# Editing an antibody Fv against the RimO TRAM domain

The site posed a problem of mixed chemistry: its strands and loops set hydrophobic side chains among many glutamates and aspartates. A binder had to cover the nonpolar surface while leaving those carboxylates either solvated or paired. The target was the TRAM domain of the ribosomal protein uS12 methylthiotransferase RimO from Chlorobium phaeobacteroides.

Target sequence: RALEEKALKVLVEEVEDNLAFARTEYDAPEVDNECVLDTAGIDIRPGDFCMATIEESSAYELVGRIKN

Starting Fv: VH: EVQLVQSGAEVKKPGSSVKVSCKASGGTFSISVISWVRQAPGQGLEWMGAIIPILGKTNYAQKFQGRVTITADESTSTAYMELSSLRSEDTAVYYCARSLRILGFEYYWGQGTLVTVSS VL: NFMLTQPHSVSESPGKTVTISCTRSSGSIDRRGIQWYQQRPGSAPTTVIYEGNKRPSGVPDRFSGSIDSSSNSASLTISGLKTEDEADYYCQSAKRAPLRVVFGGGTKLTVL

Predicted complex (target, then binder):
Amino acid sequence: RALEEKALKVLVEEVEDNLAFARTEYDAPEVDNECVLDTAGIDIRPGDFCMATIEESSAYELVGRIKN
Amino acid sequence: EVQLVQSGAEVKKPGSSVKVSCKASGGTFSISVISWVRQAPGQGLEWMGAIIPILGKTNYAQKFQGRVTITADESTSTAYMELSSLRSEDTAVYYCARSLRILGFEYYWGQGTLVTVSS
Amino acid sequence: NFMLTQPHSVSESPGKTVTISCTRSSGSIDRRGIQWYQQRPGSAPTTVIYEGNKRPSGVPDRFSGSIDSSSNSASLTISGLKTEDEADYYCQSAKRAPLRVVFGGGTKLTVL
């Protein structure tokens, strides 16, 4: 996959320490990707929408950070 | 196919250190959890700590805090566990175990590395 | 912090069914967070159940897993016991943050 620096909109489902567990915003749940995001010190809560930069991906998960 | 291959058995003197390697194949190495688990003769499985390579995030069991260092080298898809200040009770088989998902906890296991600590 | 408690040993005859329990000491047991490993003497552990009730490819369907929320426990059930099932069995769960993995103490299964 191309690792272009582009923000994706995510729905935050859980926050623990400096990690947010989220999913990408798509029309249907079966196309959503699970995300593990560094909060980058930003105060984020479950239920928030935020923008995230994706840094890496696998068959199962996207990994990146929350963007201001 | 997921595979974990560990370095060979070691014999160490008390007070020394050991560093065990674990080369992973299959899946995305950086997006995974690599745990180290040991098993003393006749005993159960004891979690030592873990690393999430892409995050550079390590966590250690309190019993091993200060003596264990877990690292990962993404360029070689290899994790390492170093245990210092060895004592005879550290004699065990040391396993690396890998989850392919940060959000999942199903482990695939290496073959184990016997570390014997004796005078 | 939590612990997973298993019986030290269980035994049963070939062809019969055995159930091994795994009780979580605090916090609710996660229905998808429980794994079971089989370890034969001299070998590394191998997964027989993941995410509470799923079998990896190659694991016979006589192995099954379940969760009981009311007792805060998981169970591994092995039906049609065979002598090759004689092994140690470990349950495992984890916390995400801080990352911490917990193993049960292990259960020695003897097939008489």
């Amino acid at each position: 996959r191309a690792l272009e620096e582009k923000a994706l909109k995510v729905l935050v489902e859980e926050v623990e320490d400096n990690l947010a567990f989220a999913r990408t915003e798509y029309d249907a749940p079966e196309v959503d990707n699970e995300c593990v995001l560094d909060t980058a010190g930003i105060d984020i809560r479950p239920g928030d929408f935020c923008m995230a930069t994706i840094e890496e991906s696998s068959a199962y998960e996207l990994v990146g950070r929350i963007k201001n | 196919e997921v595979q974990l291959v560990q370095s060979g058995a070691e014999v160490k003197k008390p007070g020394s250190s050991v560093k065990v390697s674990c080369k992973a194949s299959g899946g995305t190495f950086s997006i995974s959890v690599i745990s180290w688990v040991r098993q003393a003769p006749g005993q159960g499985l004891e979690w030592m700590g873990a690393i999430i390579p892409i995050l550079g995030k390590t966590n250690y069991a309190q019993k091993f805090q200060g003596r264990v260092t877990i690292t990962a080298d993404e360029s070689t898809s290899t994790a390492y566990m170093e245990l210092s200040s060895l004592r005879s009770e550290d004699t065990a088989v040391y396993y690396c175990a890998r989850s392919l998902r940060i959000l999942g906890f199903e482990y695939y296991w290496g073959q184990g590395t016997l570390v014997t600590v004796s005078s | 912090n939590f612990m997973l408690t298993q019986p030290h040993s269980v035994s049963e005859s070939p062809g019969k069914t055995v159930t091994i329990s795994c009780t979580r000491s605090s916090g609710s047991i996660d229905r998808r967070g429980i794994q079971w490993y089989q370890q034969r003497p001299g070998s590394a552990p191998t997964t027989v159940i993941y995410e509470g009730n799923k079998r990896p490819s190659g694991v016979p369907d006589r192995f099954s897993g379940s969760i009981d929320s009311s007792s805060n426990s998981a169970s591994l059930t092995i039906s049609g016991l065979k002598t090759e099932d004689e092994a140690d069995y470990y349950c495992q769960s984890a916390k995400r943050a801080p990352l911490r993995v917990v193993f049960g103490g292990g259960t020695k299964l003897t097939v008489l």

All structures and effects on binding described here were computed, and none was measured. Residues are numbered sequentially along each chain, without an antibody numbering scheme. Each round began from the best design so far, called the template.

## Round 1: heavy-chain I31F and I54K

Heavy-chain I31F in CDR-H1 and I54K in CDR-H2 were examined together, and predicted binding was probably diminished. The phenylalanine kept target E56, S58 and V63 but lost S57, while the lysine formed a salt bridge with E56. Elsewhere, one salt bridge formed and another broke. Neither edit could be blamed alone, and the starting design remained the template.

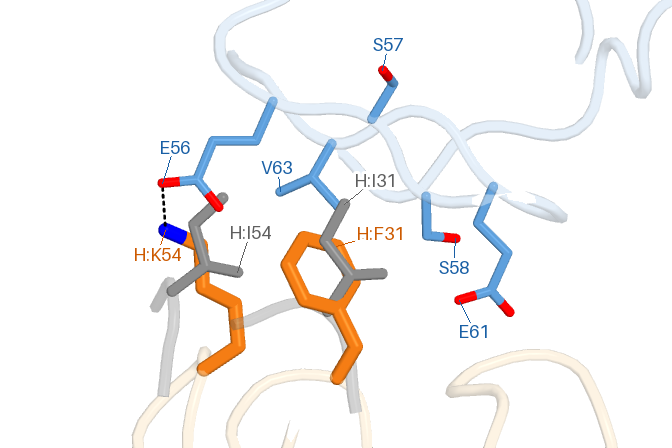
Heavy-chain I31F and I54K near target E56, S58 and V63, with old side chains gray, new ones orange and target residues blue. These views use one predicted model apiece and draw its polar contacts as dashes; the text follows the consensus of the predictions, so the two can differ.

## Round 2: heavy-chain L55Y

Heavy-chain L55Y in CDR-H2 left modelled binding about as it was. Leucine had rested against target L19; tyrosine kept that contact, reached V63 and hydrogen-bonded to the backbone of V36 and G64. Losses elsewhere, including heavy-chain I54 against target E56, may have offset these additions. Leucine stayed.

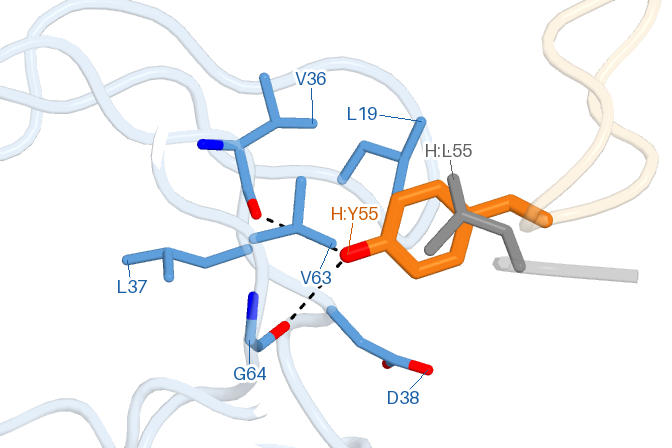
Heavy-chain L55Y among target L19, V36, V63 and G64.

## Round 3: heavy-chain K57H and light-chain R96Y

With heavy-chain K57H and light-chain R96Y installed, the Fv was predicted to be an equivalent binder. Histidine in CDR-H2 lay against target L19, as lysine had. Tyrosine in CDR-L3 preserved packing with target F21 but gave up the salt bridge to E14, while heavy-chain R101 gained one to target D32. The template was unchanged.

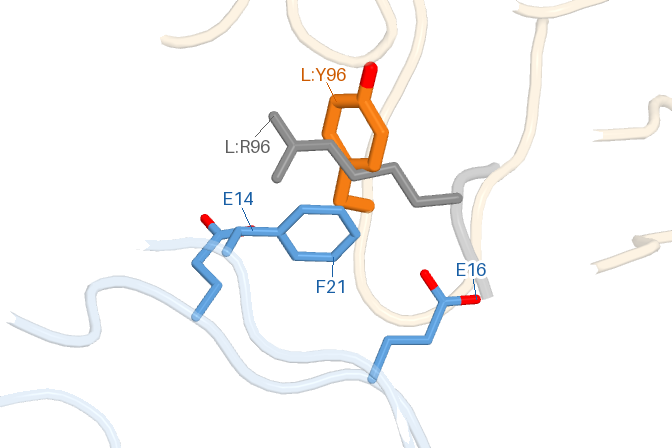
Light-chain R96Y beside target E14, E16 and F21.

## Round 4: heavy-chain I54M and L103M

This round examined heavy-chain I54M and L103M, and computed binding was essentially unaffected. The first methionine added target E55 to its contacts with E56 and V63. The second, in CDR-H3, lost target E34 but kept F21, V36 and the backbone hydrogen bond to E61. Flexible hydrophobic replacements seemed tolerated, but neither was adopted.

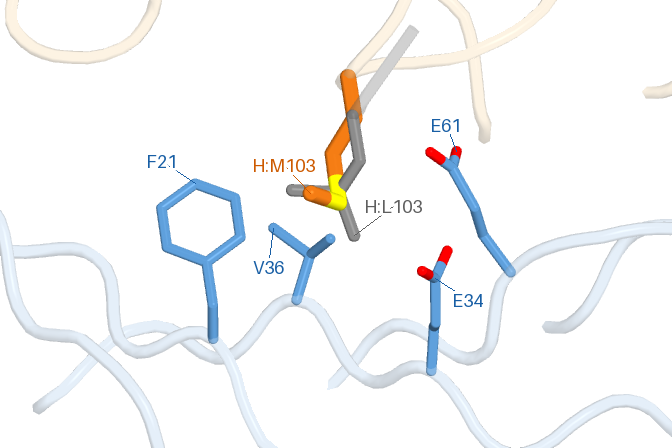
Heavy-chain L103M with target F21, E34, V36 and E61.

## Round 5: heavy-chain I34L, light-chain D30T and P56S

Heavy-chain I34L with light-chain D30T and P56S made no appreciable difference to predicted binding. These positions, in CDR-H1, CDR-L1 and CDR-L2 respectively, had no persistent contact with the target before or after, which probably explained the result. The edits were dropped.

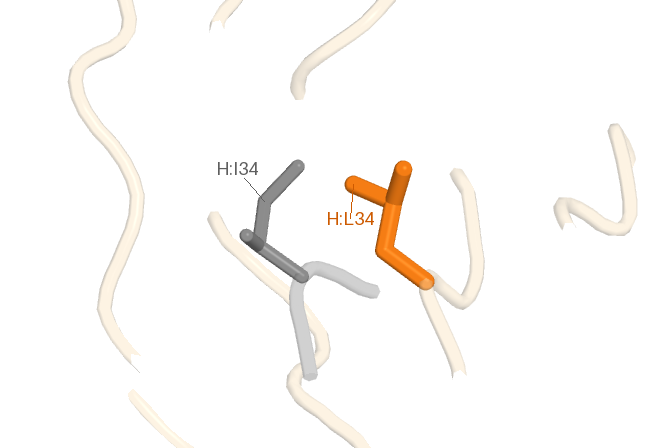
Heavy-chain I34L, with no target residue near enough to draw.

## Round 6: heavy-chain I31G and light-chain L99Y

Carrying heavy-chain I31G and light-chain L99Y, the Fv was predicted to be a superior binder. Glycine gave up the isoleucine's packing with target E56, S57, S58 and V63 and only grazed E61. In CDR-L3, where leucine had made no lasting contact, tyrosine lay against target N18 and L19 and hydrogen-bonded to N18.

The Fv also settled differently on the target. Heavy-chain I52 took over target L19, while heavy-chain L55 moved to target V63 and made a backbone hydrogen bond with R65. The gain may have come from the new contacts, the new seating or both. This design became the template.

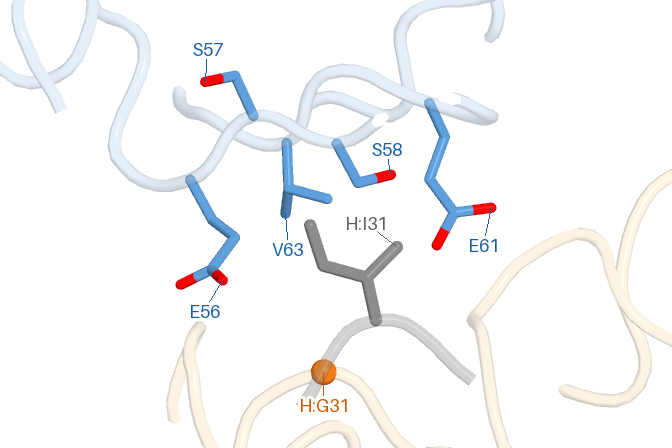
Heavy-chain I31G near target E56, S57, S58, E61 and V63.

## Round 7: light-chain Y99L

The reversion light-chain Y99L was examined alone, and predicted binding was greatly diminished. Tyrosine had engaged target N18 and L19, but the leucine variant could not be placed reliably, so its contacts were unknown. Heavy-chain G31 was thus insufficient for the previous gain, and the tyrosine mattered in this background. It was retained.

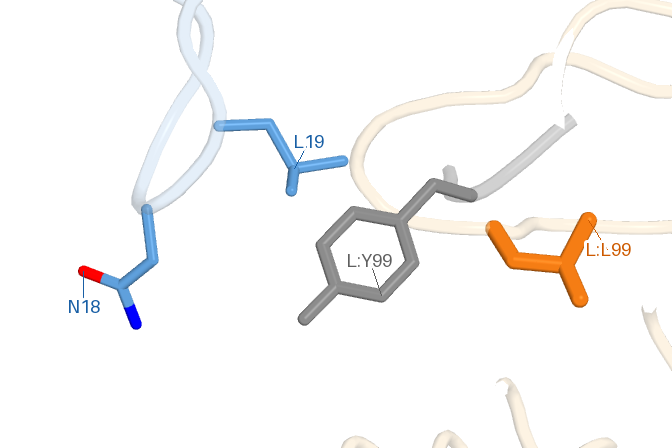
Light-chain Y99L beside target N18 and L19.

## Round 8: light-chain R96K

Light-chain R96K left expected binding roughly where it was. In the template, arginine formed salt bridges with target E13, E14 and E34. Lysine lost them, but still lay against target E14 and F21 and gained a backbone hydrogen bond to E16. The bridges may have been worth little, as is common where water competes for the charges. Arginine stayed.

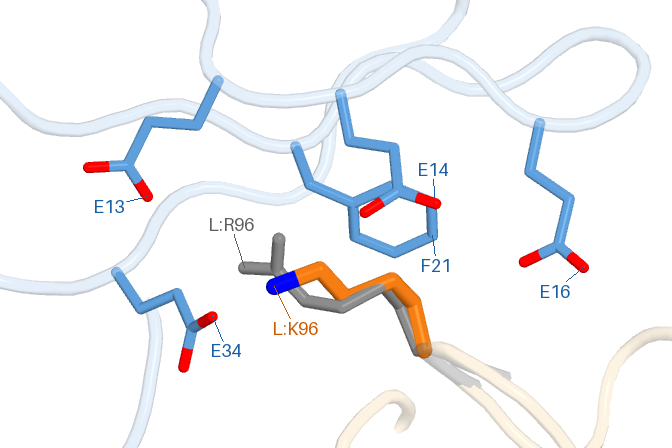
Light-chain R96K among target E13, E14, E16, F21 and E34.

## Round 9: heavy-chain N59R

With heavy-chain N59R installed in CDR-H2, the Fv was modelled as an inferior binder. Asparagine had packed against target D17 and hydrogen-bonded to it; arginine made a salt bridge there and a hydrogen bond to N18. However, heavy-chain I52 lost target L19, and bonds from heavy-chain L55 to target R65 and heavy-chain R101 to target E61 disappeared. The longer side chain may have disturbed the surrounding fit, and it was not kept.

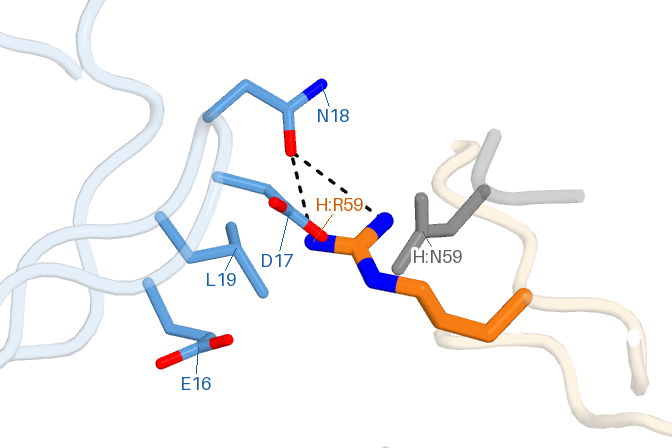
Heavy-chain N59R next to target D17, N18 and L19.

## Round 10: heavy-chain G31R and I102Y, light-chain K95G

Heavy-chain G31R and I102Y were examined with light-chain K95G, and predicted binding was largely unaffected. Arginine formed a salt bridge with target E56. Tyrosine in CDR-H3 hydrogen-bonded to the same glutamate while preserving the isoleucine's contacts. Glycine in CDR-L3 gave up a salt bridge to target E14 and scarcely reached E16. Gains and losses may have cancelled, and the template stood.

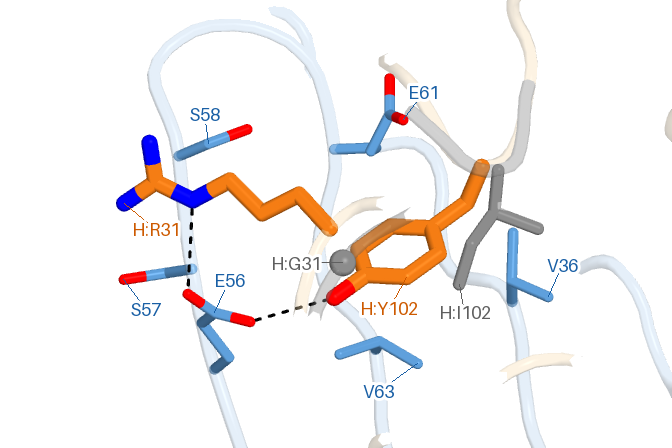
Heavy-chain I102Y and G31R with target V36, E56, E61 and V63.

## Round 11: heavy-chain R101G, light-chain K95Y and Y99L

Together, heavy-chain R101G and light-chain K95Y and Y99L left computed binding much as it was. Glycine in CDR-H3 lost the salt bridge to target E61 and most contact with Y60 and E61. The new tyrosine kept target E16 but lost E14, and leucine kept L19 but lost N18.

The leucine that had been so costly alone was therefore tolerated in this company. The contacts did not explain why. None of these edits was carried forward.

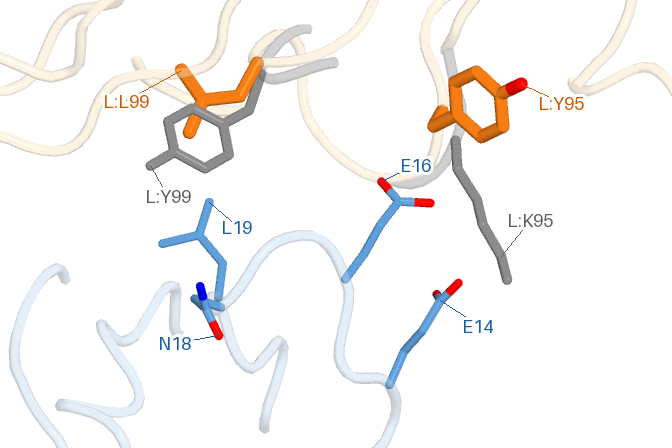
Light-chain Y99L and K95Y near target E14, E16, N18 and L19.

## Round 12: heavy-chain L55F

With heavy-chain L55F in place, the prediction was for an equivalent binder. Leucine had packed against target V63, whereas phenylalanine also spread over L19, V36, L37, D38 and G64. The backbone hydrogen bond to target R65 passed to heavy-chain I54, and light-chain K95 lost target E14. As with tyrosine earlier, wider aromatic contact brought no net gain, and leucine remained.

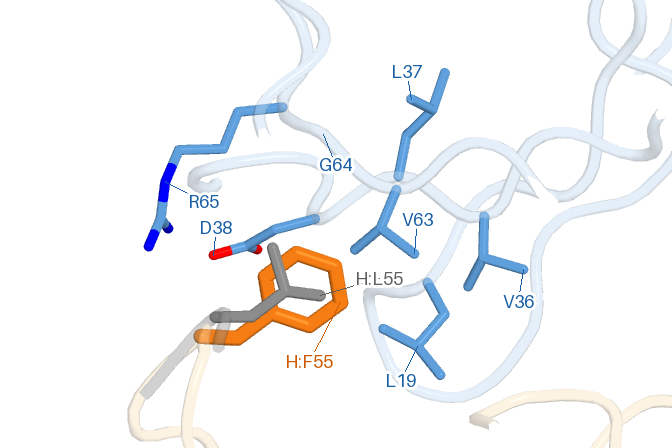
Heavy-chain L55F among target L19, V36, D38, V63 and R65.

## Round 13: heavy-chain I102V

Heavy-chain I102V was examined next, and predicted binding was slightly enhanced. Valine, one carbon smaller, lost target V63 but kept V36 and the backbone hydrogen bond to E61. Heavy-chain S30 and the G31 backbone gained hydrogen bonds to target E56, while light-chain Y99 moved from target N18 to D17. The smaller side chain may have let neighbouring loops settle more comfortably. Valine entered the template.

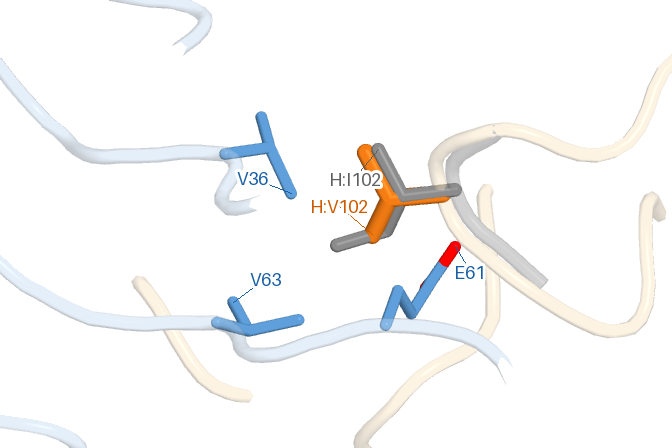
Heavy-chain I102V beside target V36, E61 and V63.

## Round 14: light-chain R96K

On the updated template, light-chain R96K left modelled binding about the same. This time lysine kept the salt bridges to target E14 and E34, lost E13 and again made a backbone hydrogen bond to E16. Packing against target F21 persisted, as it had with every residue tried here. Arginine was retained.

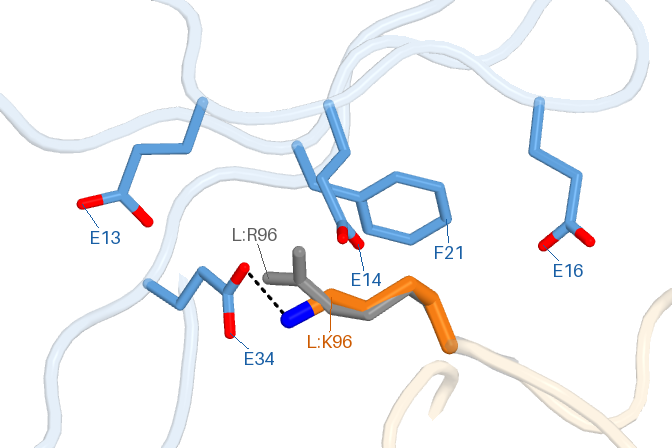
Light-chain R96K with target E13, E14, F21 and E34.

## Round 15: heavy-chain S30G and R101N, light-chain Y99I

With heavy-chain S30G and R101N and light-chain Y99I installed, the Fv was predicted to be a slightly superior binder. Glycine lost the serine's hydrogen bond to target E56, although heavy-chain I54 gained packing with target E55 and E56. Asparagine released target Y60 and replaced the salt bridge to E61 with a hydrogen bond. Isoleucine kept target L19 and lost D17.

Compact side chains apparently sufficed here, but no single edit could be credited. All three joined the template.

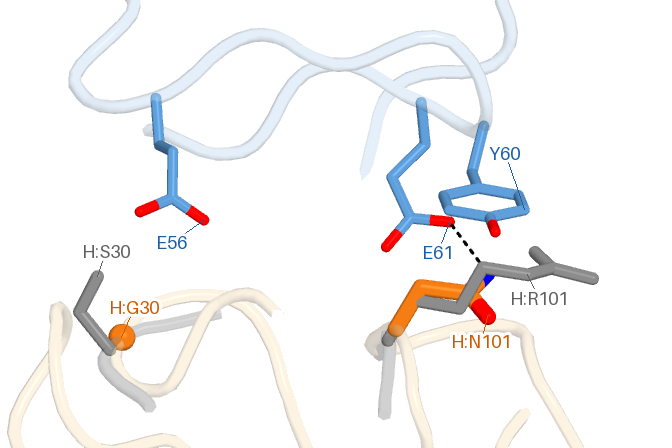
Heavy-chain R101N and S30G near target E56, Y60 and E61.

## Round 16: heavy-chain G31I and light-chain A97G

Heavy-chain G31I and light-chain A97G were examined together, and predicted binding was sharply diminished. Isoleucine packed against target E56 and V63 in place of glycine's backbone hydrogen bond to E56. In CDR-L3, removing the alanine methyl ended its contact with target F21. Heavy-chain I52, I54 and L55 lost target L19, E55 and G64 respectively, and new salt bridges to target D38 and E16 did not compensate. Added bulk in one loop, lost packing in the other, or both could have been responsible. Neither edit was kept.

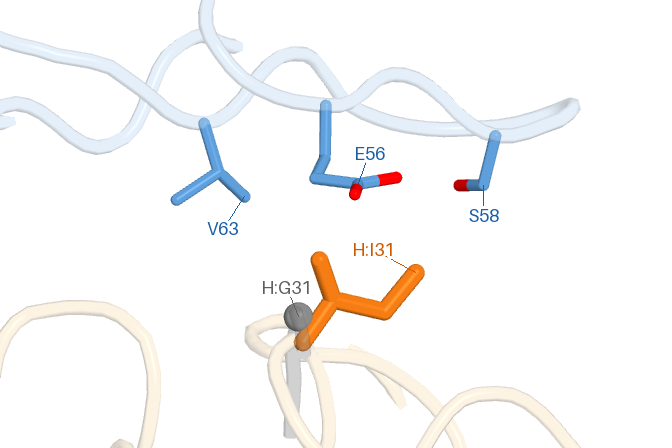
Heavy-chain G31I beside target E56, S58 and V63.

## The resulting design and what the target favored

The best design came from round 15 and carried heavy-chain S30G, I31G, R101N and I102V with light-chain L99I. It was predicted to bind far better than the start, with moderate confidence in the modelled interface.

Final Fv: VH: EVQLVQSGAEVKKPGSSVKVSCKASGGTFGGSVISWVRQAPGQGLEWMGAIIPILGKTNYAQKFQGRVTITADESTSTAYMELSSLRSEDTAVYYCARSLNVLGFEYYWGQGTLVTVSS VL: NFMLTQPHSVSESPGKTVTISCTRSSGSIDRRGIQWYQQRPGSAPTTVIYEGNKRPSGVPDRFSGSIDSSSNSASLTISGLKTEDEADYYCQSAKRAPIRVVFGGGTKLTVL

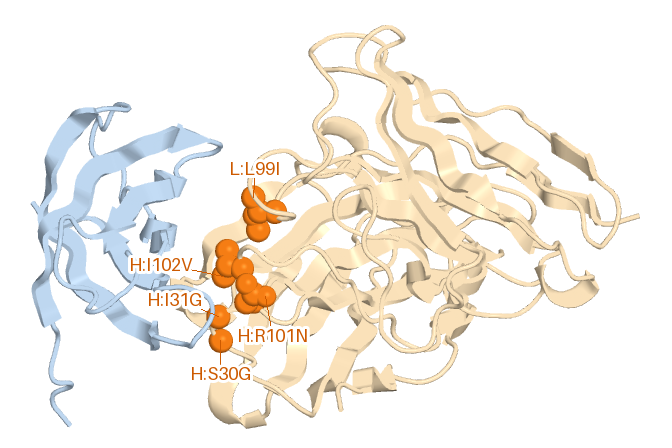
The final complex, with the target pale blue, the binder pale orange and side chains that differ from the start as orange spheres.

The predictions favored modest hydrophobic side chains over the target's nonpolar patch. Heavy-chain I52 and light-chain I99 covered target L19, and heavy-chain L55 covered target V63. Heavy-chain V102 and L103 met target V36 while making backbone hydrogen bonds to E61. Target F21 was enclosed by heavy-chain L103 and light-chain R96 and A97.

Around that patch, the favored design paired acids with light-chain K95, R96 and R100, but used neutral donors elsewhere: heavy-chain N59 for target D17, heavy-chain N101 for target E61 and the heavy-chain G31 backbone for target E56.

The predictions argued against arginine at heavy-chain 59, against combining heavy-chain G31I with light-chain A97G, and probably against heavy-chain I31F with I54K. Light-chain 99 depended on its context, with leucine the risky choice. Extra salt bridges and larger aromatics offered no dependable gain in predicted binding, and were best avoided where they displaced existing packing and backbone hydrogen bonds.